Scientist: The target is a DUF3558 domain-containing protein from Streptomyces, possibly just one domain of it: MITALGMTSACGGSERGRDYSVPSNLCGTSVSSDDISPFLPAGESITVQKEDHLGTEICKVVVDKKLALTATQAWVAKGKTTAYFASGQTLKKISLSSDSGRYRYSENEGFGKVEGCVNEKRDQELYTALQFQTSENNDPDAMRRLITAYTAAVKGSGQCTTSTL

The starting nanobody, numbered sequentially along its chain, is: QVQLVESGGGLAQAGGSLRLSCAASGRTSSLNAMAWFRQPPGKEREFVAAGNWLSGNTYYADSVKGRFTISRDNAKNTVYLQMNSLKPEDTAVYYCAAGAFFLPDDPGQYAYWGQGTQVTVSS

In silico complex, binder last:
Amino acid sequence: MITALGMTSACGGSERGRDYSVPSNLCGTSVSSDDISPFLPAGESITVQKEDHLGTEICKVVVDKKLALTATQAWVAKGKTTAYFASGQTLKKISLSSDSGRYRYSENEGFGKVEGCVNEKRDQELYTALQFQTSENNDPDAMRRLITAYTAAVKGSGQCTTSTL
Amino acid sequence: QVQLVESGGGLAQAGGSLRLSCAASGRTSSLNAMAWFRQPPGKEREFVAAGNWLSGNTYYADSVKGRFTISRDNAKNTVYLQMNSLKPEDTAVYYCAAGAFFLPDDPGQYAYWGQGTQVTVSS
């Protein structure tokens, strides 16, 4: 009798137990679902909310009422670096970089500078951040690819395709 | 839409203390950076103190380090500036500021500002 332990109850759907669709955009900025999938937690529901604060756009991704990702597009004064921008946001040391310092990242946080995206009236350049709050990703190259792709998508859409005034 | 309201300003004697408050209301959930700036009479606005409530880090201007303390009451959505060992040079209009990302001493990065509260320190 005891051999029938009912061990079949834990056969959740995907490897991560997700009952929601992995998004293909973040508040209107395209992303590859395959690129973002490794960072998203198991859960049943996903919501995406956009906020704007003086031209800083925040996209929050929430899974089962827990914040999973904050994606930021922020206008920062010219003459700054991605390292400077990241130093004000990150909770962990960010020691990796690519593309001559245009990208700075760790396993679960990425920061970028959108090349050629300038607000001439305010003398500002656009920066990006992806910060995953619940991710257990241990592959920093996955974050490098994601922040690079996200930053390129921001250049091709959103705030950069709107003419400066 | 976010509103910041300062209070707690007034007159103090040199060596005294004051505590400023900044109550935040509206859509504040992504405002992880809050700061105090001040404008002394006839001078430009200058940085005083800032806090990053996501990381817990605080930063102070050299002129106030060791005398002023910034803190936050998350339940009341209120930021404080405890000002001890006040000097006449601390006389200024004090402004609370809030932003979505943290570049502590750069006023251009704070999206929201209060109207200011006067602090006057006499000898």

Colleague: All the structures and binding outcomes here are computational predictions, and none has been measured.

Scientist: What happens when the nanobody takes three mutations, serine 29 to threonine, phenylalanine 101 to leucine and phenylalanine 102 to lysine?

Colleague: They are predicted to destabilize the complex greatly relative to the start, and no reliable binding pose emerges. In the starting design, Ser29 in CDR1 hydrogen-bonds to the target's Glu51 and Lys60. In CDR3, Phe101 lies against the target's Thr56, Ala74, Val76, Phe85 and Gln89, while Phe102 covers Gly88 and makes a backbone hydrogen bond to Gln89. Losing two neighboring aromatic rings may be costly, but the mutations can't be judged separately.

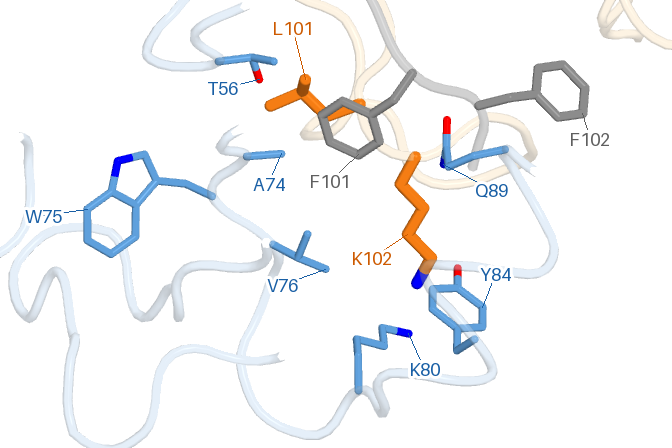
Phenylalanine 101 to leucine and phenylalanine 102 to lysine, overlaid on the earlier pose near target Thr56, Ala74, Val76 and Gln89, with old side chains gray, new ones orange and target residues blue. These views use one predicted model apiece and draw its polar contacts as dashes; a bond that most other predictions lack is treated as absent in the text.

Scientist: What about leucine 31 to glycine, leucine 54 to tyrosine and phenylalanine 102 to proline?

Colleague: The prediction is a much less stable complex, with no trustworthy pose. The binder's Leu31 normally rests on target His53, and its Leu54, in CDR2, on target Leu91. Glycine has no side chain to offer, and tyrosine needs more room than leucine. Proline at 102 removes the ring over target Gly88 and constrains the backbone beside Gln89. Any of these could contribute.

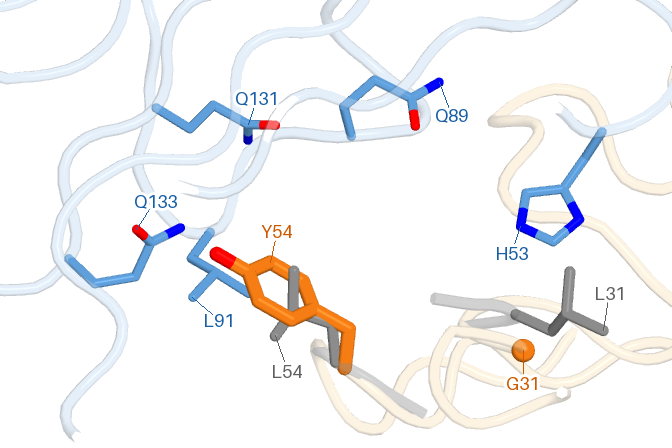
Leucine 54 to tyrosine and leucine 31 to glycine, overlaid on the earlier pose near target His53, Gln89 and Leu91.

Scientist: And leucine 31 to isoleucine, proline 104 to histidine and glutamine 109 to alanine?

Colleague: This design is predicted to destabilize the complex severely, and its placement is uncertain. Of the original residues, only Leu31 has a firm contact, with target His53. Pro104 has no consistent partner, and Gln109 only grazes the target's Trp75, Val76, Ala77 and Gln124. Those contacts don't explain so large a loss.

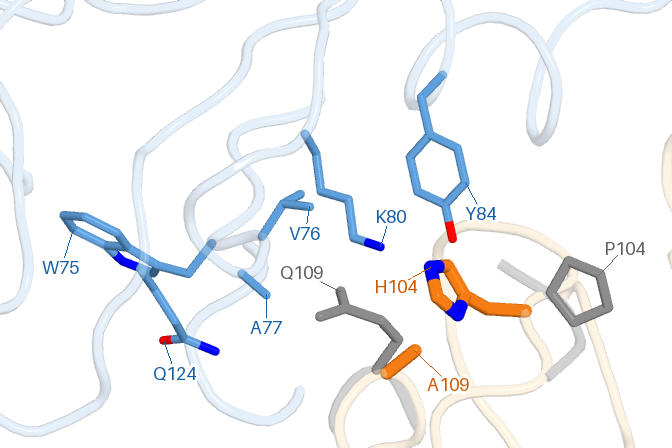
Glutamine 109 to alanine and proline 104 to histidine, overlaid on the earlier pose near target Trp75, Val76, Ala77 and Tyr84.

Scientist: How does leucine 103 to aspartate do alone?

Colleague: It is predicted to destabilize the complex sharply, leaving no dependable pose. Leu103 in CDR3 sits against Tyr84 on a target helix. Aspartate is shorter and charged, and burying it means stripping away its water, so I infer that this spot needs a nonpolar side chain. The starting design remains the running best.

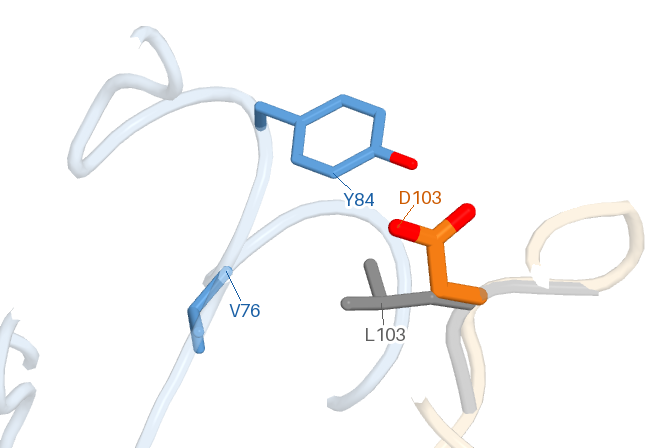
Leucine 103 to aspartate, overlaid on the earlier pose beside target Val76 and Tyr84.

Scientist: What does phenylalanine 101 to isoleucine do?

Colleague: That mutation is predicted to stabilize the complex, and the design becomes the running best. Ile101 keeps the contacts with the target's Ala74, Phe85 and Gln89 but gives up Thr56 and Val76. A compact, branched side chain may fit between the target's strands and helix more comfortably than a ring, even though it reaches less of the surface.

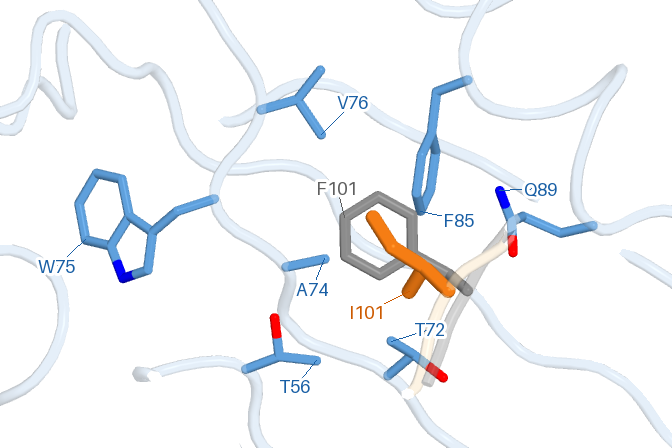
Phenylalanine 101 to isoleucine among target Thr56, Ala74, Val76, Phe85 and Gln89.

Scientist: With Ile101 in place, what about tyrosine 112 to glycine?

Colleague: A large loss of stability is predicted. Tyr112 in CDR3 both lies against target His53 and hydrogen-bonds to it, whereas Gly112 holds no lasting contact. Elsewhere, the binder's Ile101 loses target Phe85 and Gln89, and its Asp105 gains a hydrogen bond to target Tyr84. That suggests the tyrosine helps position the whole loop as well as gripping the histidine.

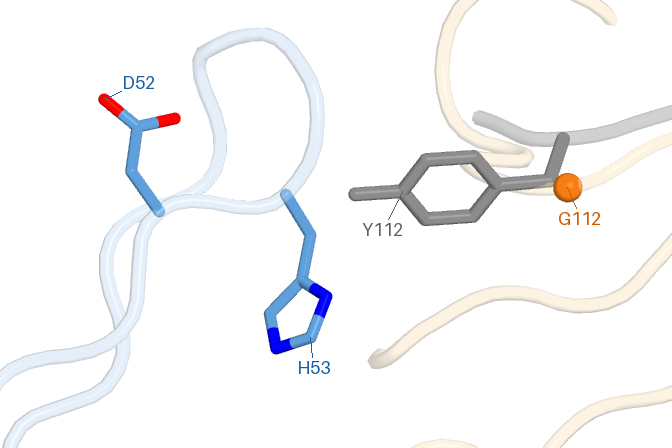
Tyrosine 112 to glycine beside target Asp52 and His53.

Scientist: Suppose the running best takes asparagine 32 to tyrosine, proline 104 to phenylalanine and glutamine 109 to serine.

Colleague: Together they are predicted to stabilize the complex, so all three carry forward in the new running best. Where Pro104 had no regular contact, Phe104 lies across the target's Tyr84, Ser87 and Gly88. The binder's Leu103 also gains a backbone hydrogen bond to Tyr84, although Ile101 loses target Phe85. Position 32 has no stable contact before or after, and Ser109 drops the glutamine's faint ones. An aromatic ring covering the helix is a plausible source of the gain, but no design tests it alone.

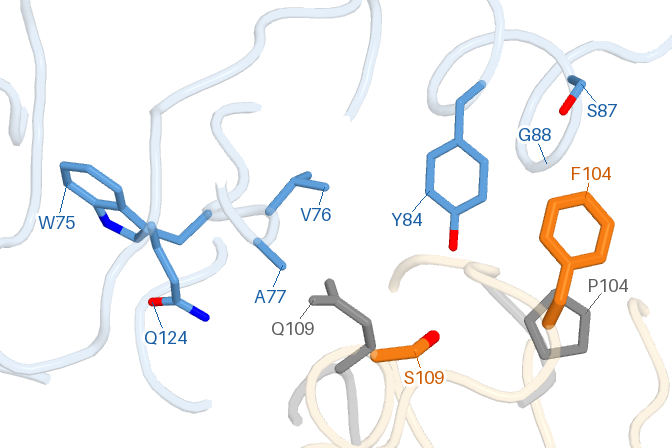
Proline 104 to phenylalanine and glutamine 109 to serine, with target Trp75, Val76, Ala77, Tyr84, Ser87 and Gly88.

Scientist: From there, how do alanine 100 to asparagine, leucine 103 to proline and alanine 111 to serine fare?

Colleague: They are predicted to leave the complex far less stable, without a convincing pose. In the running best, Ala100 touches target His53 and Ile58, Ala111 touches target His53 and Leu54, and Leu103 meets target Val76 and Tyr84. Two small nonpolar contacts turn polar, and proline restricts the backbone where it bonds to Tyr84. Their shares of the loss are unknown.

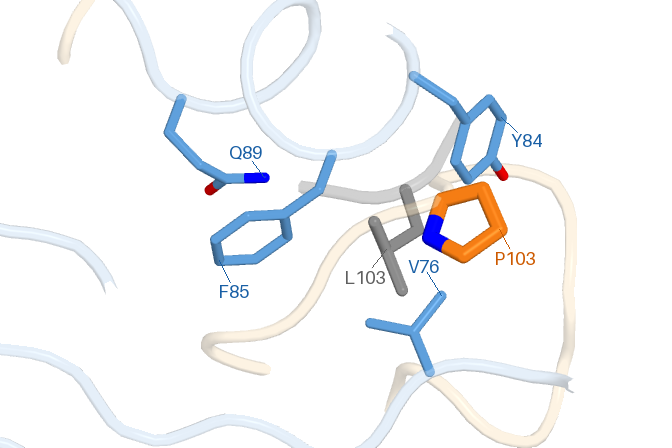
Leucine 103 to proline, overlaid on the earlier pose near target Val76, Tyr84, Phe85 and Gln89.

Scientist: What about alanine 100 to leucine by itself?

Colleague: Strong destabilization is predicted. Leu100 keeps the target's His53 and Ile58 and adds Glu51, Asp52 and Thr56, while the binder's Tyr59 gains a hydrogen bond to the backbone of target Ser87. But CDR1 suffers: Ser29 and Ser30 lose their hydrogen bonds to target Lys60, and Leu31 comes off target His53. The extra bulk probably props that loop away from the target, suggesting that position 100 must stay small.

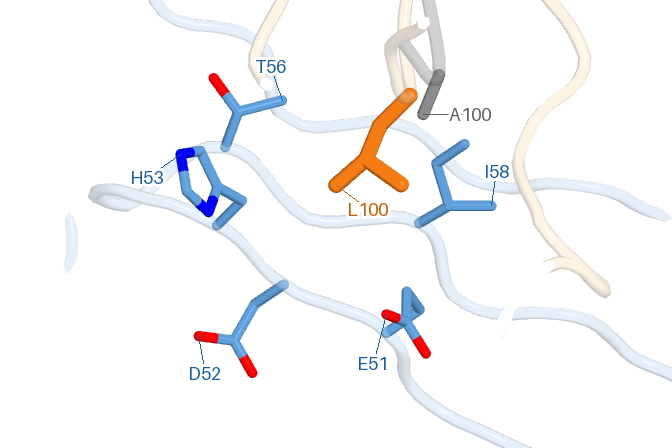
Alanine 100 to leucine among target Glu51, Asp52, His53, Thr56 and Ile58.

Scientist: And isoleucine 101 to proline?

Colleague: It is predicted to destabilize the complex heavily, and no pose is credible. Ile101 nestles against target Ala74 and Gln89 in the running best. Proline is also nonpolar, but its ring folds back onto the backbone, so it may both underfill the space and distort CDR3.

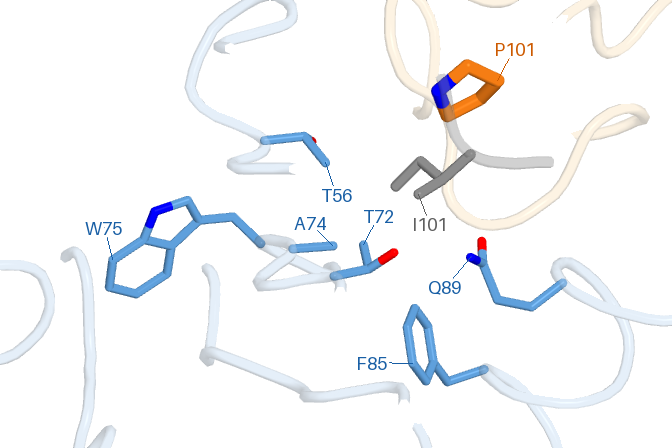
Isoleucine 101 to proline near target Thr56, Ala74, Phe85 and Gln89.

Scientist: What comes of serine 29 to tyrosine, serine 55 to asparagine and phenylalanine 102 to serine?

Colleague: The complex is predicted to be much less stable. Tyr29 only brushes target Glu51 and Lys60, losing the serine's hydrogen bond to Lys60. Ser102 keeps the backbone bond to target Gln89 but no longer covers Gly88. In CDR2, Asn55 turns a glancing contact into packing against target Thr90 and Leu91, with a hydrogen bond to the Thr90 backbone. The losses seem to outweigh that addition, though none of the three is isolated.

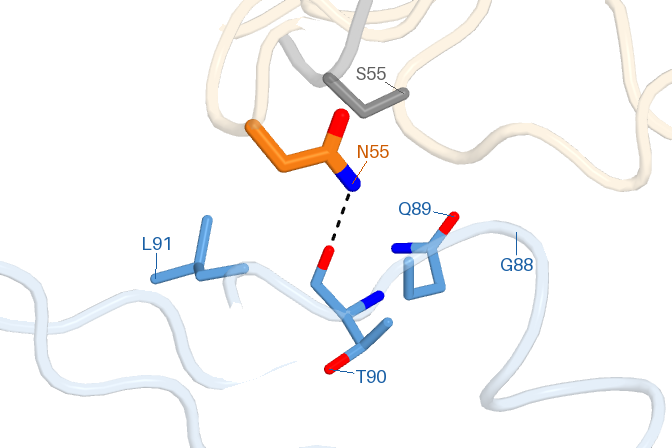
Serine 55 to asparagine beside target Gly88, Gln89, Thr90 and Leu91.

Scientist: How about serine 29 to glutamine, alanine 100 to tyrosine and isoleucine 101 to serine?

Colleague: These are predicted to destabilize the complex greatly, with no clear binding pose. Glutamine lengthens the side chain that bonds to target Lys60, tyrosine puts a large ring where alanine meets target His53 and Ile58, and serine removes nonpolar surface next to target Ala74 and Gln89. Crowding at 100 would agree with the leucine result, but all three may matter.

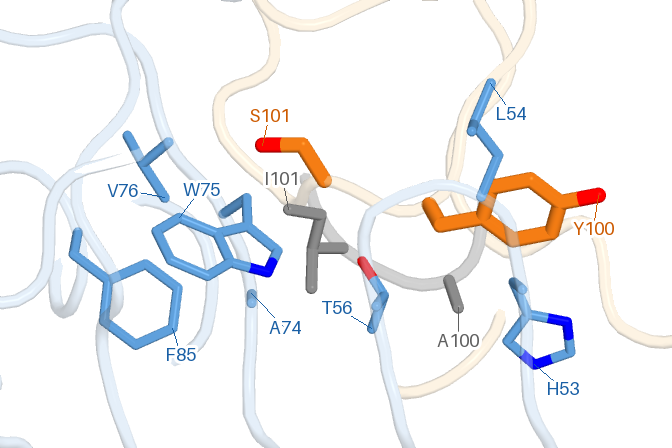
Isoleucine 101 to serine and alanine 100 to tyrosine near target His53, Thr56, Ala74 and Phe85.

Scientist: What of arginine 27 to leucine, asparagine 52 to glutamine and leucine 103 to phenylalanine?

Colleague: A steep drop in stability is predicted, and the pose is unresolved. Arg27 in CDR1 only skims the target's Lys50, Glu51 and His53. Asn52 in CDR2 hydrogen-bonds to the backbone of target Gly88, a geometry that the longer glutamine might miss. Phenylalanine keeps 103 nonpolar but could be too bulky against target Val76 and Tyr84. The cause can't be narrowed further.

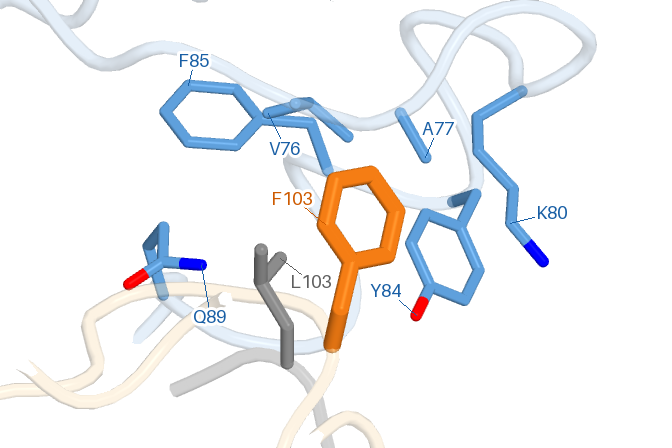
Leucine 103 to phenylalanine, overlaid on the earlier pose near target Val76, Tyr84, Phe85 and Gln89.

Scientist: And serine 29 to lysine, isoleucine 101 to arginine and tyrosine 112 to threonine?

Colleague: This set is predicted to destabilize the complex severely and gives no reliable pose. Lysine brings a positive charge to a position that bonds with target Lys60, and arginine puts another where isoleucine meets target Ala74 and Gln89. Threonine lacks the ring and reach that Tyr112 uses on target His53. Each is a plausible liability.

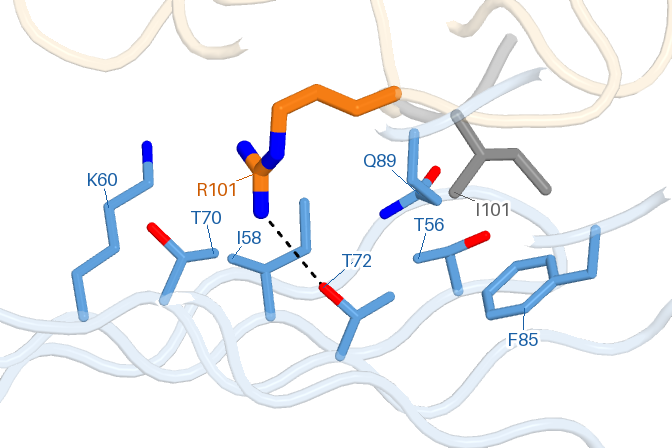
Isoleucine 101 to arginine near target Thr56, Ile58, Lys60, Phe85 and Gln89.

Scientist: What does isoleucine 101 to leucine do?

Colleague: It is predicted to destabilize the complex, though less drastically than proline there. Leu101 keeps target Ala74 and picks up Thr56 and Phe85, but loses Gln89. The two side chains are isomers, so shape is the likely difference, with isoleucine's branch close to the backbone apparently fitting better.

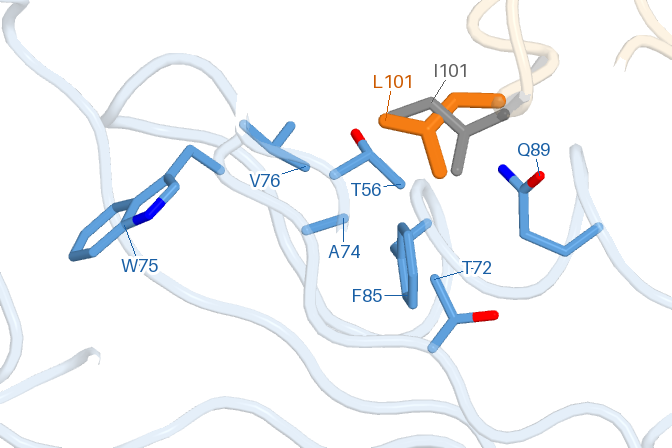
Isoleucine 101 to leucine among target Thr56, Ala74, Phe85 and Gln89.

Scientist: Which design is best overall?

Colleague: The one combining asparagine 32 to tyrosine, phenylalanine 101 to isoleucine, proline 104 to phenylalanine and glutamine 109 to serine. It is predicted to form a far more stable complex than the start, with a confidently modelled interface. Its sequence is: QVQLVESGGGLAQAGGSLRLSCAASGRTSSLYAMAWFRQPPGKEREFVAAGNWLSGNTYYADSVKGRFTISRDNAKNTVYLQMNSLKPEDTAVYYCAAGAIFLFDDPGSYAYWGQGTQVTVSS

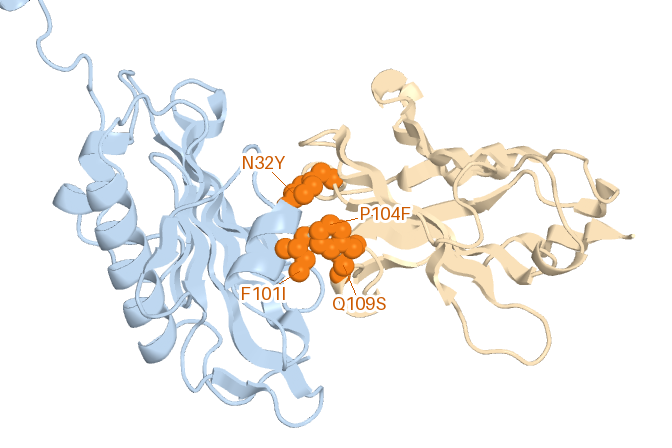
The whole final complex, with the target pale blue, the binder pale orange and the side chains that differ from the start as orange spheres.

Scientist: So what does this target want from a binder?

Colleague: The predictions favor a closely fitted, mostly nonpolar CDR3. They prefer small alanine at 100 against target His53 and Ile58, isoleucine at 101 against Ala74 and Gln89, leucine at 103 against Val76 and Tyr84, and tyrosine at 112 to pack and hydrogen-bond with His53. Single mutations support each of those choices.

With less direct evidence, they favor phenylalanines at 102 and 104 over the target helix around Gly88, and Leu31 and Ala111 beside target His53. Short polar side chains complete the interface: the binder's Ser29 and Ser30 bond to target Lys60, Ser30 also to Glu51, and Asn52 to the Gly88 backbone.

They disfavor bulk at 100, proline at 101, a negative charge at 103 and removing the side chain at 112. Touching more target residues is no guarantee of a predicted gain, especially when it costs the CDR1 hydrogen bonds.